# Charge and packing at a minibinder interface with a DUF5615 protein

The site considered here, on a bacterial DUF5615 domain-containing protein, poses a problem of mixed chemistry. Aliphatic side chains lie among acidic residues and an arginine-rich strand, so a binder must cover nonpolar surface without burying charges unpaired.

Target sequence: MKFLADMPISPKTVMHLRSLGHDVYRISEKGLYRAKDHDIVEIAVIENRVILTMDLDFAAIIAISHMAIPSTVIFRVMDESYENINALLENILPRVGNDLLNGAIVIIEDDRFRIRKLPI

Starting minibinder, 93 residues: MKKKKKSKLSRSEEEKAAMREVFSQVWDAAEEAEDSGESVAEFLKKSDPGLEELLEKYKGDKKLQKLVVRYYYQAFKLALEIMSGEPVDLNQQ

Modelled complex:
Amino acid sequence: MKFLADMPISPKTVMHLRSLGHDVYRISEKGLYRAKDHDIVEIAVIENRVILTMDLDFAAIIAISHMAIPSTVIFRVMDESYENINALLENILPRVGNDLLNGAIVIIEDDRFRIRKLPI
Amino acid sequence: MKKKKKSKLSRSEEEKAAMREVFSQVWDAAEEAEDSGESVAEFLKKSDPGLEELLEKYKGDKKLQKLVVRYYYQAFKLALEIMSGEPVDLNQQ
């Protein structure tokens, strides 16, 4: 699966996803430090990537524009360490992979996740 | 004399910061309402809890206040749409 990781996502999470065979990069790797959230959404649409982030603003942009893509995974957890994020992704990606391919917002919390199919 | 460069970039960043703050506050309040057994719709009926405090923060900037009101109800709609489904337990088989 193809992902685009926002700045709060650890490079170690990117490396982990790559080791599982995913096509992943962090926005810093493309020199996009100054990119606005809207620009990142547009890039994700063009490149057909799922956004990994900790910011609800991406869901807001997608919902307000009634977009069917990009899919977005949002972490709202107390433990933001890459160890915890990696463990959450290993648990959740097999369970939501088809939804992410078809357009969805997934919000991952400490003990649960929420999913909403796009557009909304 | 102040440089307009900072004011221009600060305005766009100010609007994004307000959007982020509103969405985060509304989401957190909606979660608290859900956890206490209150519906997200009933949360709205409480005379827009937190909205007045947000508007006071931007007192004197009518344009930004109008954006904050718009962001508030968009954030509520987002929360309602996403929280209308049952959360999935991470330990569910």
């Amino acid at each position: 699966m193809k992902f685009l990781a926002d700045m709060p996502i650890s490079p170690k999470t990117v490396m982990h996803l790559r080791s599982l065979g995913h096509d992943v990069y962090r926005i810093s790797e493309k020199g996009l430090y100054r990119a606005k959230d809207h620009d990142i959404v547009e890039i994700a649409v063009i490149e057909n990537r799922v956004i990994l982030t900790m910011d609800l603003d991406f869901a807001a942009i997608i919902a307000i524009s009634h977009m069917a893509i990009p899919s977005t995974v949002i972490f709202r957890v107390m433990d933001e360490s890459y160890e915890n994020i990696n463990a959450l992704l290993e648990n959740i990606l097999p369970r939501v992979g088809n939804d992410l391919l078809n357009g969805a917002i997934v919000i991952i919390e400490d003990d649960r996740f929420r999913i909403r199919k796009l557009p909304i | 004399m102040k440089k307009k460069k900072k004011s221009k970039l600060s305005r766009s960043e100010e609007e994004k910061a307000a959007m982020r703050e509103v969405f985060s506050q509304v989401w957190d309040a909606a979660e608290e309402a859900e956890d206490s057994g209150e519906s997200v719709a009933e949360f709205l009926k409480k005379s827009d809890p937190g909205l007045e405090e947000l508007l006071e923060k931007y007192k004197g900037d009518k344009k930004l206040q109008k954006l904050v009101v718009r962001y508030y109800y968009q954030a509520f709609k987002l929360a309602l749409e996403i929280m209308s489904g049952e959360p999935v337990d991470l330990n569910q088989q």

All structures and binding outcomes here are computed estimates, and none has been measured. Each candidate carries substitutions in the binder and is compared with the incumbent, the best design up to that point. The starting binder meets the target through helix 1, helix 4, and a short strand with its adjoining loop.

## The faces of helices 1 and 4

The first candidate changes E to P at position 31, I to W at position 82 and D to Y at position 89. E31 lies near the target's similarly charged E109, I82 rests against target I107, R114 and R116, and D89 makes a backbone hydrogen bond with target R95. The candidate scores far below the incumbent. No reliable complex emerges, though proline could disrupt helix 1 and tryptophan could crowd the interface.

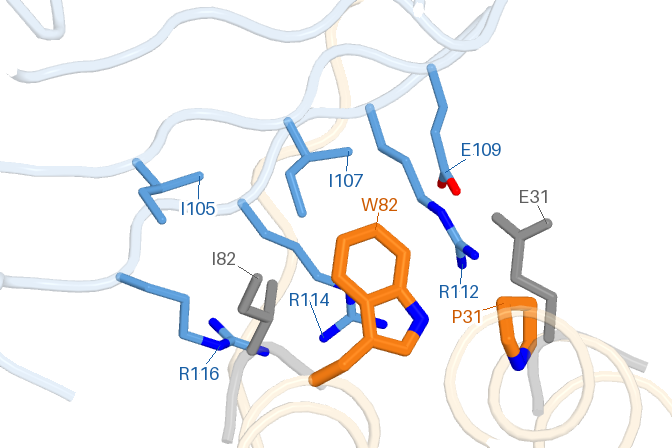
Binder I to W at position 82 and E to P at position 31 near target I107, E109 and R114, with old side chains gray, new ones orange and target residues blue. The close-ups each come from a single predicted structure, whose polar contacts are dashed; some don't hold up in repeat predictions, and the text doesn't count them.

Next come K to E at position 16, E to K at position 34 and E to V at position 81, replacing the salt-bridge partners of target D37, R114 and R116, respectively. The modelled interaction is essentially unchanged, and the incumbent stays. All those bridges disappear, but V81 touches target I120 and hydrogen-bonds to R116 through the backbone. New bonds from binder S84 and G85 may also compensate.

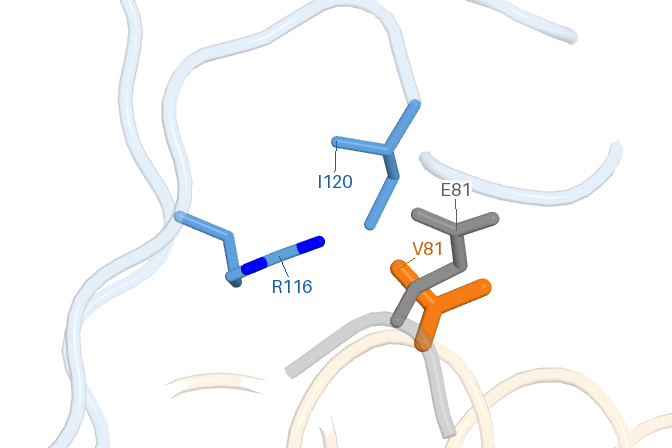
Binder E to V at position 81, with target R116 and I120.

Another candidate combines D to E at position 28, E to Q at position 31 and L to H at position 78. D28 pairs with target R76, E31 neighbors target E109, and L78 lies on target A59. The predicted effect is negative. The binding geometry is too uncertain to interpret, although polar histidine may suit the alanine surface poorly.

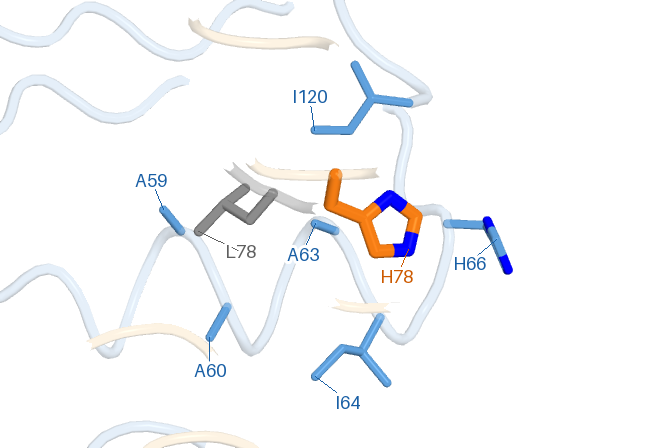
Binder L to H at position 78, with target A59, A60 and A63.

The substitutions F to L at position 23 and M to S at position 83 shrink side chains that touch target A60 and R114, respectively. This design is expected to be a much weaker binder. It has no dependable placement on the target, so lost nonpolar bulk is only a plausible explanation.

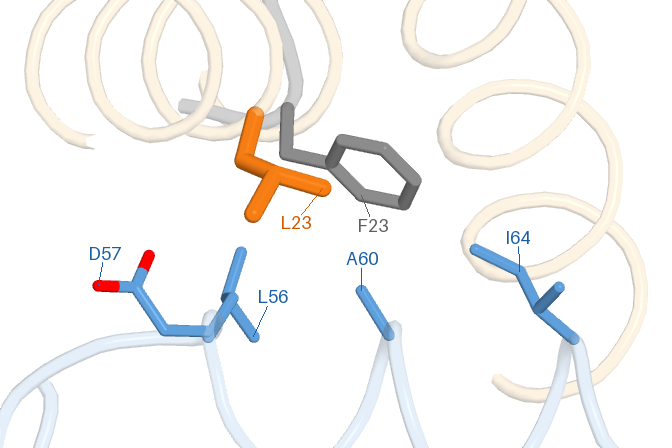
Binder F to L at position 23, with target L56, A60 and I64.

M to A at position 19 accompanies L to F at position 78. The methionine only grazes target D57, A60 and I64, while the leucine contacts target A59. The candidate scores above the incumbent and replaces it. F78 spreads across target A59, A60, A63 and I107, A19 remains marginal, and binder K16 gains salt bridges to target D55 and D57. The ring probably covers the nonpolar patch more fully, although its effect is not isolated.

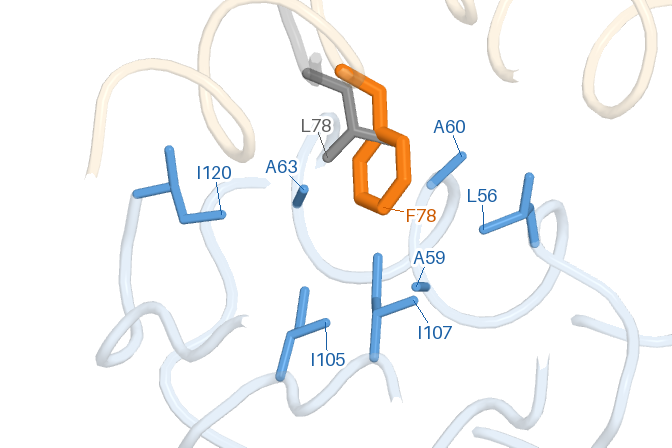
Binder L to F at position 78, with target A59, A60, A63 and I107.

## The charged margins and the strand

The following candidate carries R to V at position 20, D to G at position 35 and Q to N at position 93. R20 pairs with target D55, D35 pairs with target R112, and Q93 leans on target R95. The modelled interaction gets weaker. V20 touches target D57, the other new residues make no lasting contact, and binder K16 loses its bridges to target D37, D55 and D57. Lost charge pairing seems to outweigh the packing gained elsewhere.

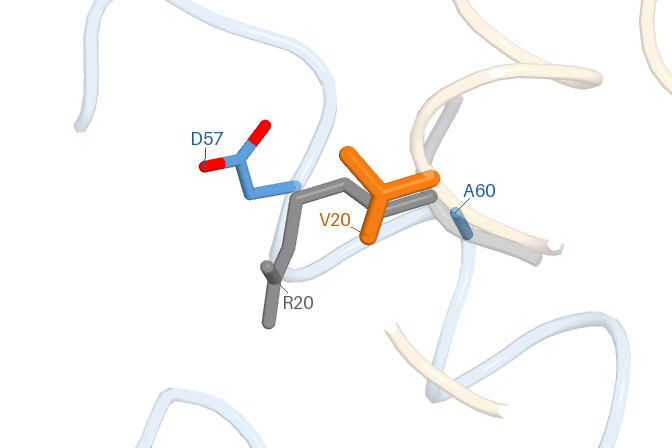
Binder R to V at position 20 near target D57 and A60, with the old binder laid onto the new pose.

Q to T at position 74 alters a contact with target I64, and P to A at position 87 replaces a ring lying against target R112 and R114. The pair scores below the incumbent. T74 still reaches I64, but A87 merely brushes the target strand. Binder K16 also loses target D55, and binder F23 loses target D57, suggesting a small shift of helix 1.

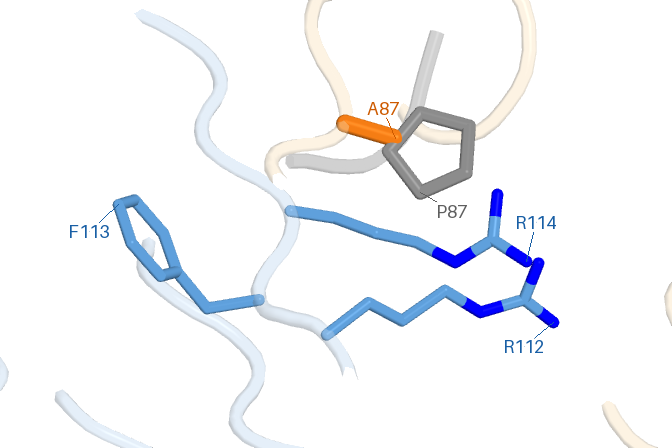
Binder P to A at position 87, with target R112, F113 and R114.

The next combination is A to R at position 19, I to V at position 82 and P to S at position 87. A19 scarcely reaches target D57, I82 contacts target I107, R114 and R116, and P87 contacts target R112 and R114. The predicted effect is positive, making this the incumbent.

R19 bridges to target D37 and lies along I61, a sensible use of arginine's charged tip and aliphatic stem. V82 retains I107 and R116, while S87 makes only glancing contact. Binder R20 gains a bridge to target D57 as K16 gives up D55 and D57, and binder E86 adds a backbone hydrogen bond with target I115. These additions may outweigh the reduced packing.

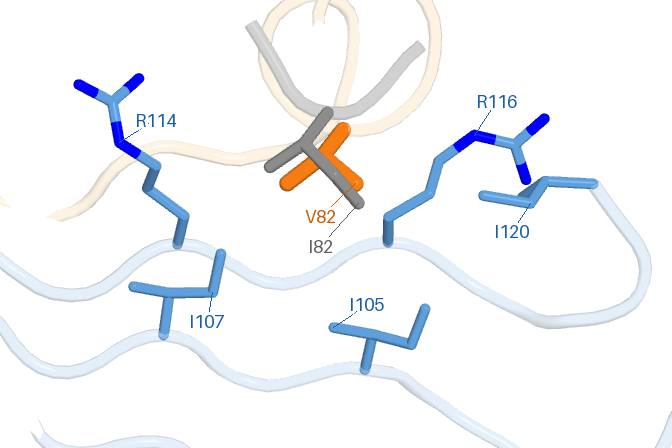
Binder I to V at position 82, with target I107, R114 and R116.

## The nonpolar patch and its neighbors

F to K at position 23 is tested with M to L at position 83 and N to V at position 91. F23 now covers target L56, A60 and I64, M83 touches target R114, and N91 hydrogen-bonds to target D111. The modelled interaction gets much weaker. K23 bridges to target D57 and keeps A60 but leaves L56 and I64. L83 retains R114, and V91 loses the hydrogen bond. A charge pair appears to be a poor exchange for aromatic coverage here.

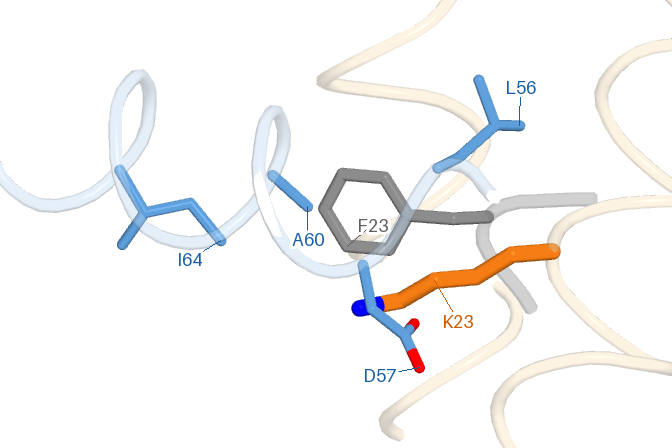
Binder F to K at position 23, with target L56, D57, A60 and I64.

V to M at position 82 and E to K at position 86 affect contacts with target I107 and R116, and with target I115, respectively. The candidate scores level with the incumbent, which is retained. M82 additionally reaches target I105 and R114, without evident benefit. K86 preserves the bond to I115, as one would expect of a main-chain interaction.

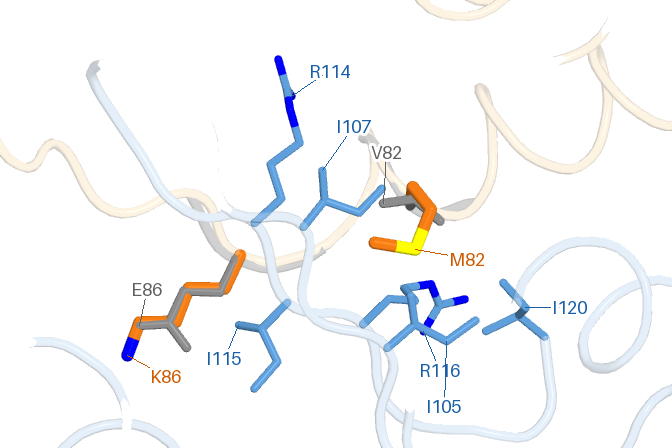
Binder V to M at position 82 and E to K at position 86, with target I105, I107, I115 and R116.

A further candidate has E to K at position 34, M to F at position 83 and L to F at position 90. E34 bridges to target R112 and R114, and M83 touches R114. L90 nestles against target I92 and D111 through F113, bonding backbone to backbone with D111. A far weaker binder is expected. F83 keeps R114 and F90 extends to target L88 and D110, but K34 disengages and binder E31 loses R112. Lost charge pairing may contribute, yet K34 appeared earlier in a neutral candidate, so crowding by the rings is also possible.

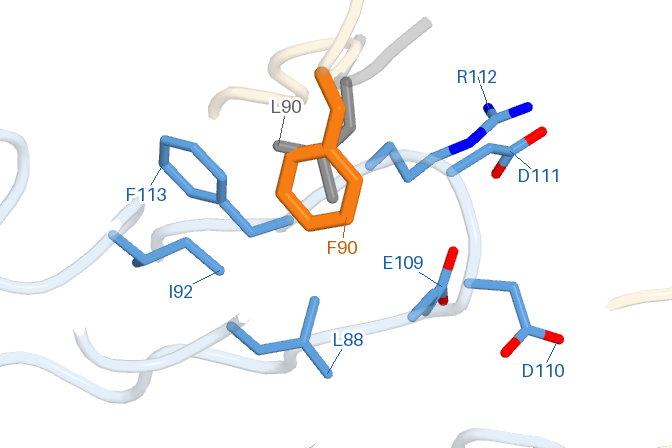
Binder L to F at position 90, with target L88, I92, D111 and F113.

## Helix 1 and the target's arginines

S to E at position 12 joins W to Y at position 27 and M to L at position 83. S12 has no persistent partner, W27 sits against target L56, R76, I107 and R114, and M83 touches R114. The modelled interaction gets stronger, and this candidate becomes the incumbent.

E12 forms a salt bridge with target K36. Y27 keeps L56, R76 and I107 while hydrogen-bonding to target E109 and R114, so tyrosine seems well suited to this boundary between nonpolar and charged surface. L83 maintains its contact, and binder E31 gains a bridge to R114. The credit cannot be divided among the substitutions.

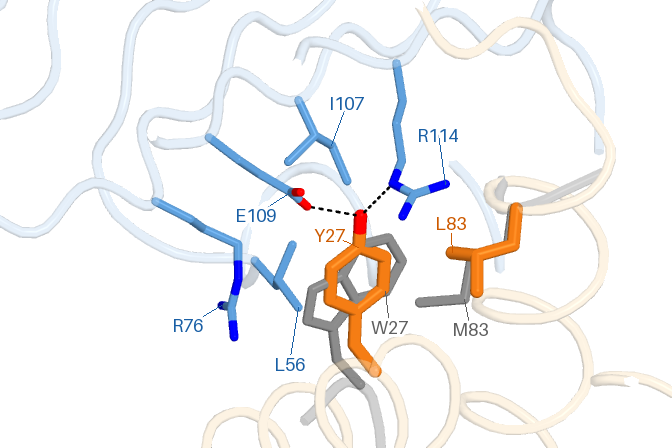
Binder W to Y at position 27 and M to L at position 83, with target L56, R76, I107, E109 and R114.

The next substitutions are R to K at position 20, E to A at position 31 and V to M at position 82. R20 pairs with target D55 and D57, E31 pairs with target R112 and R114 despite nearby E109, and V82 now touches R114. Their predicted effect is negative. K20 keeps only the D55 bridge, A31 forms none, and binder E34 loses R112. M82 broadens its contacts as it did in a neutral candidate, making the lost bridges the likelier cause.

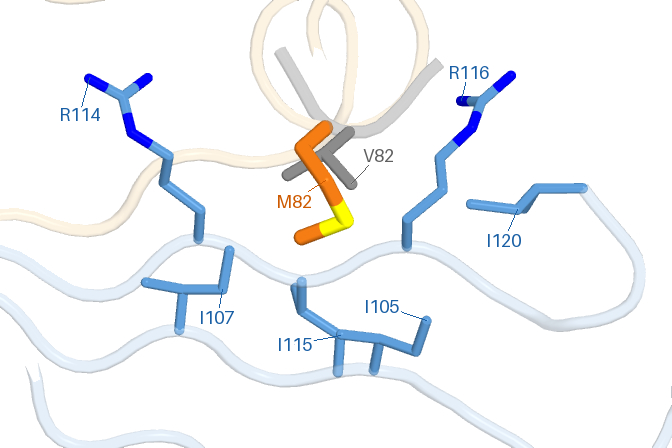
Binder V to M at position 82, with target I105, I107, R114 and R116.

## Helix 4 and the periphery

Q to P at position 74, V to M at position 82 and L to V at position 83 all fall in helix 4. Q74 contacts target I64, and the other two contact target R114. This candidate scores below the incumbent. P74 retains I64, M82 spreads along the target strands, and V83 makes a backbone hydrogen bond to R114, while binder E81 loses target I120. Proline and valine both favor helices less than the residues they replace, which may explain the decline.

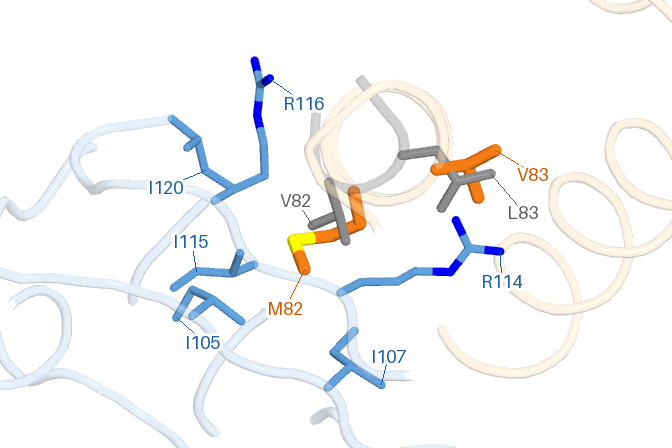
Binder V to M at position 82 and L to V at position 83, with target I107, R114 and R116.

K to E at position 5 and D to N at position 89 are also tried with V to M at position 82. K5 lacks a stable partner, D89 skims target D111 and R112, and V82 touches target R114. The predicted effect is neutral, leaving the incumbent in place. E5 and N89 remain peripheral. M82 again adds target I105, I107 and R116, suggesting that its extra reach is tolerated but unrewarded.

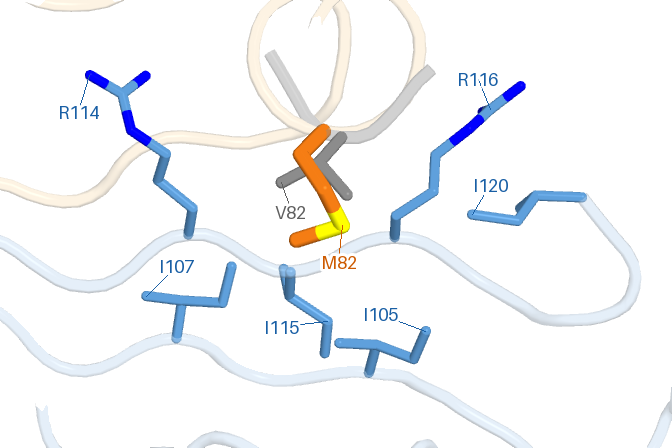
Binder V to M at position 82, with target I105, I107, R114 and R116.

R to H at position 19 and D to E at position 35 lie toward opposite ends of helix 1. R19 engages target D37 and I61, and D35 pairs with target R112. The design is expected to be a weaker binder. E35 preserves its bridge, whereas H19 exchanges both partners for a hydrogen bond to target D57. Binder F23 also loses target I64, and binder E31 loses R112. Histidine, shorter and mostly uncharged, probably cannot do arginine's work here.

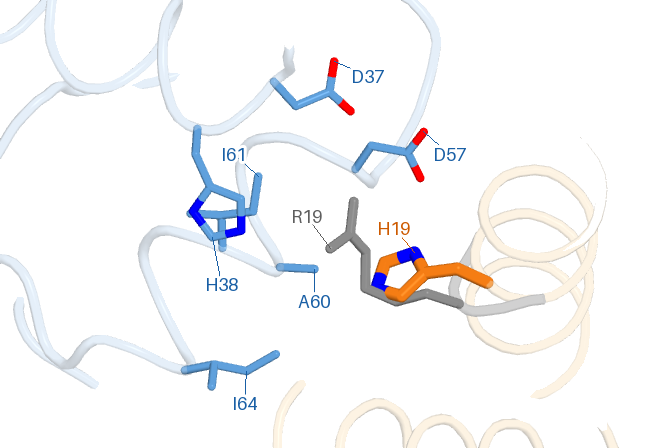
Binder R to H at position 19, with target D37, D57 and I61.

F to E at position 23 is combined with F to I at position 78 and E to Q at position 81. F23 covers target L56, A60 and I64, F78 covers target L56, A59, A63 and I120, and E81 engages target R116 and I120. The candidate scores far below the incumbent. No trustworthy complex is predicted, plausibly because both rings are removed and an acid is introduced near target D57.

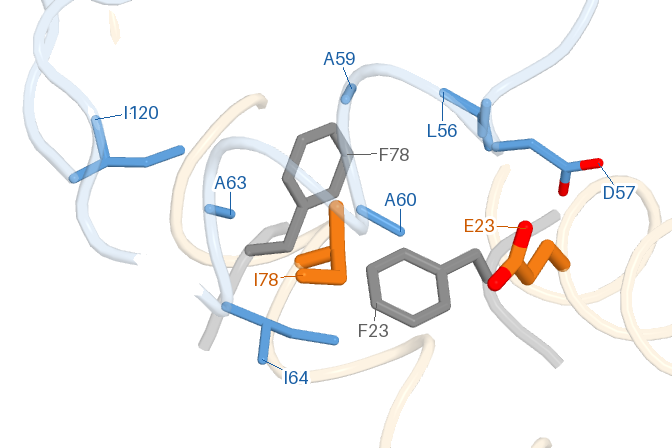
Binder F to I at position 78 and F to E at position 23, with target L56, D57, A59, A60 and I64.

## What the target asks of a binder

The best design is the incumbent carrying E12, R19, Y27, F78, V82, L83 and S87. It scores far above the start, and its interface is predicted with confidence.

Final sequence: MKKKKKSKLSREEEEKAARREVFSQVYDAAEEAEDSGESVAEFLKKSDPGLEELLEKYKGDKKLQKLVVRYYYQAFKFALEVLSGESVDLNQQ

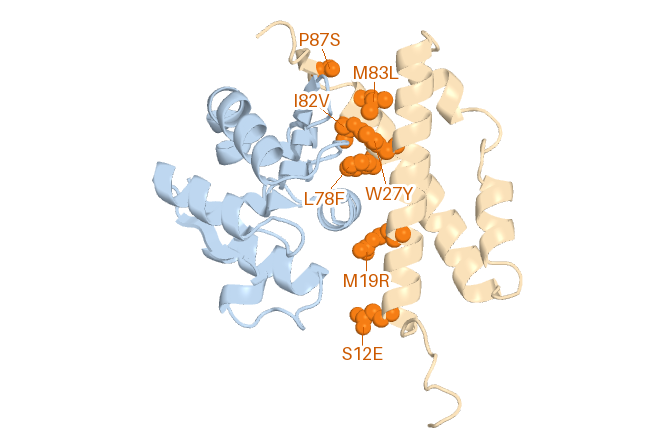
The whole final complex, with the target pale blue, the binder pale orange and side chains that differ from the start as orange spheres.

The predictions favor an aromatic center, with binder F23 and F78 covering target L56, A59, A60, A63 and I64, and binder Y27 offering both a ring and a hydroxyl at the polar edge. Around it they favor complementary charge. Binder R19 and R20 meet target D37, D55 and D57, and binder E12 meets target K36. Acids at binder positions 28, 31, 34 and 35 face target R76, R112 and R114. Moderate aliphatic side chains suffice at binder positions 82 and 83, while binder E86, V88 and L90 pair through the backbone with target I115, F113 and D111.

Because substitutions were made in groups, these preferences remain inferences. The predictions argue against shrinking or charging the central rings, putting proline in the contacting helices, stripping charge pairs from helix 1 without compensation, and adding bulk merely to touch more of the target.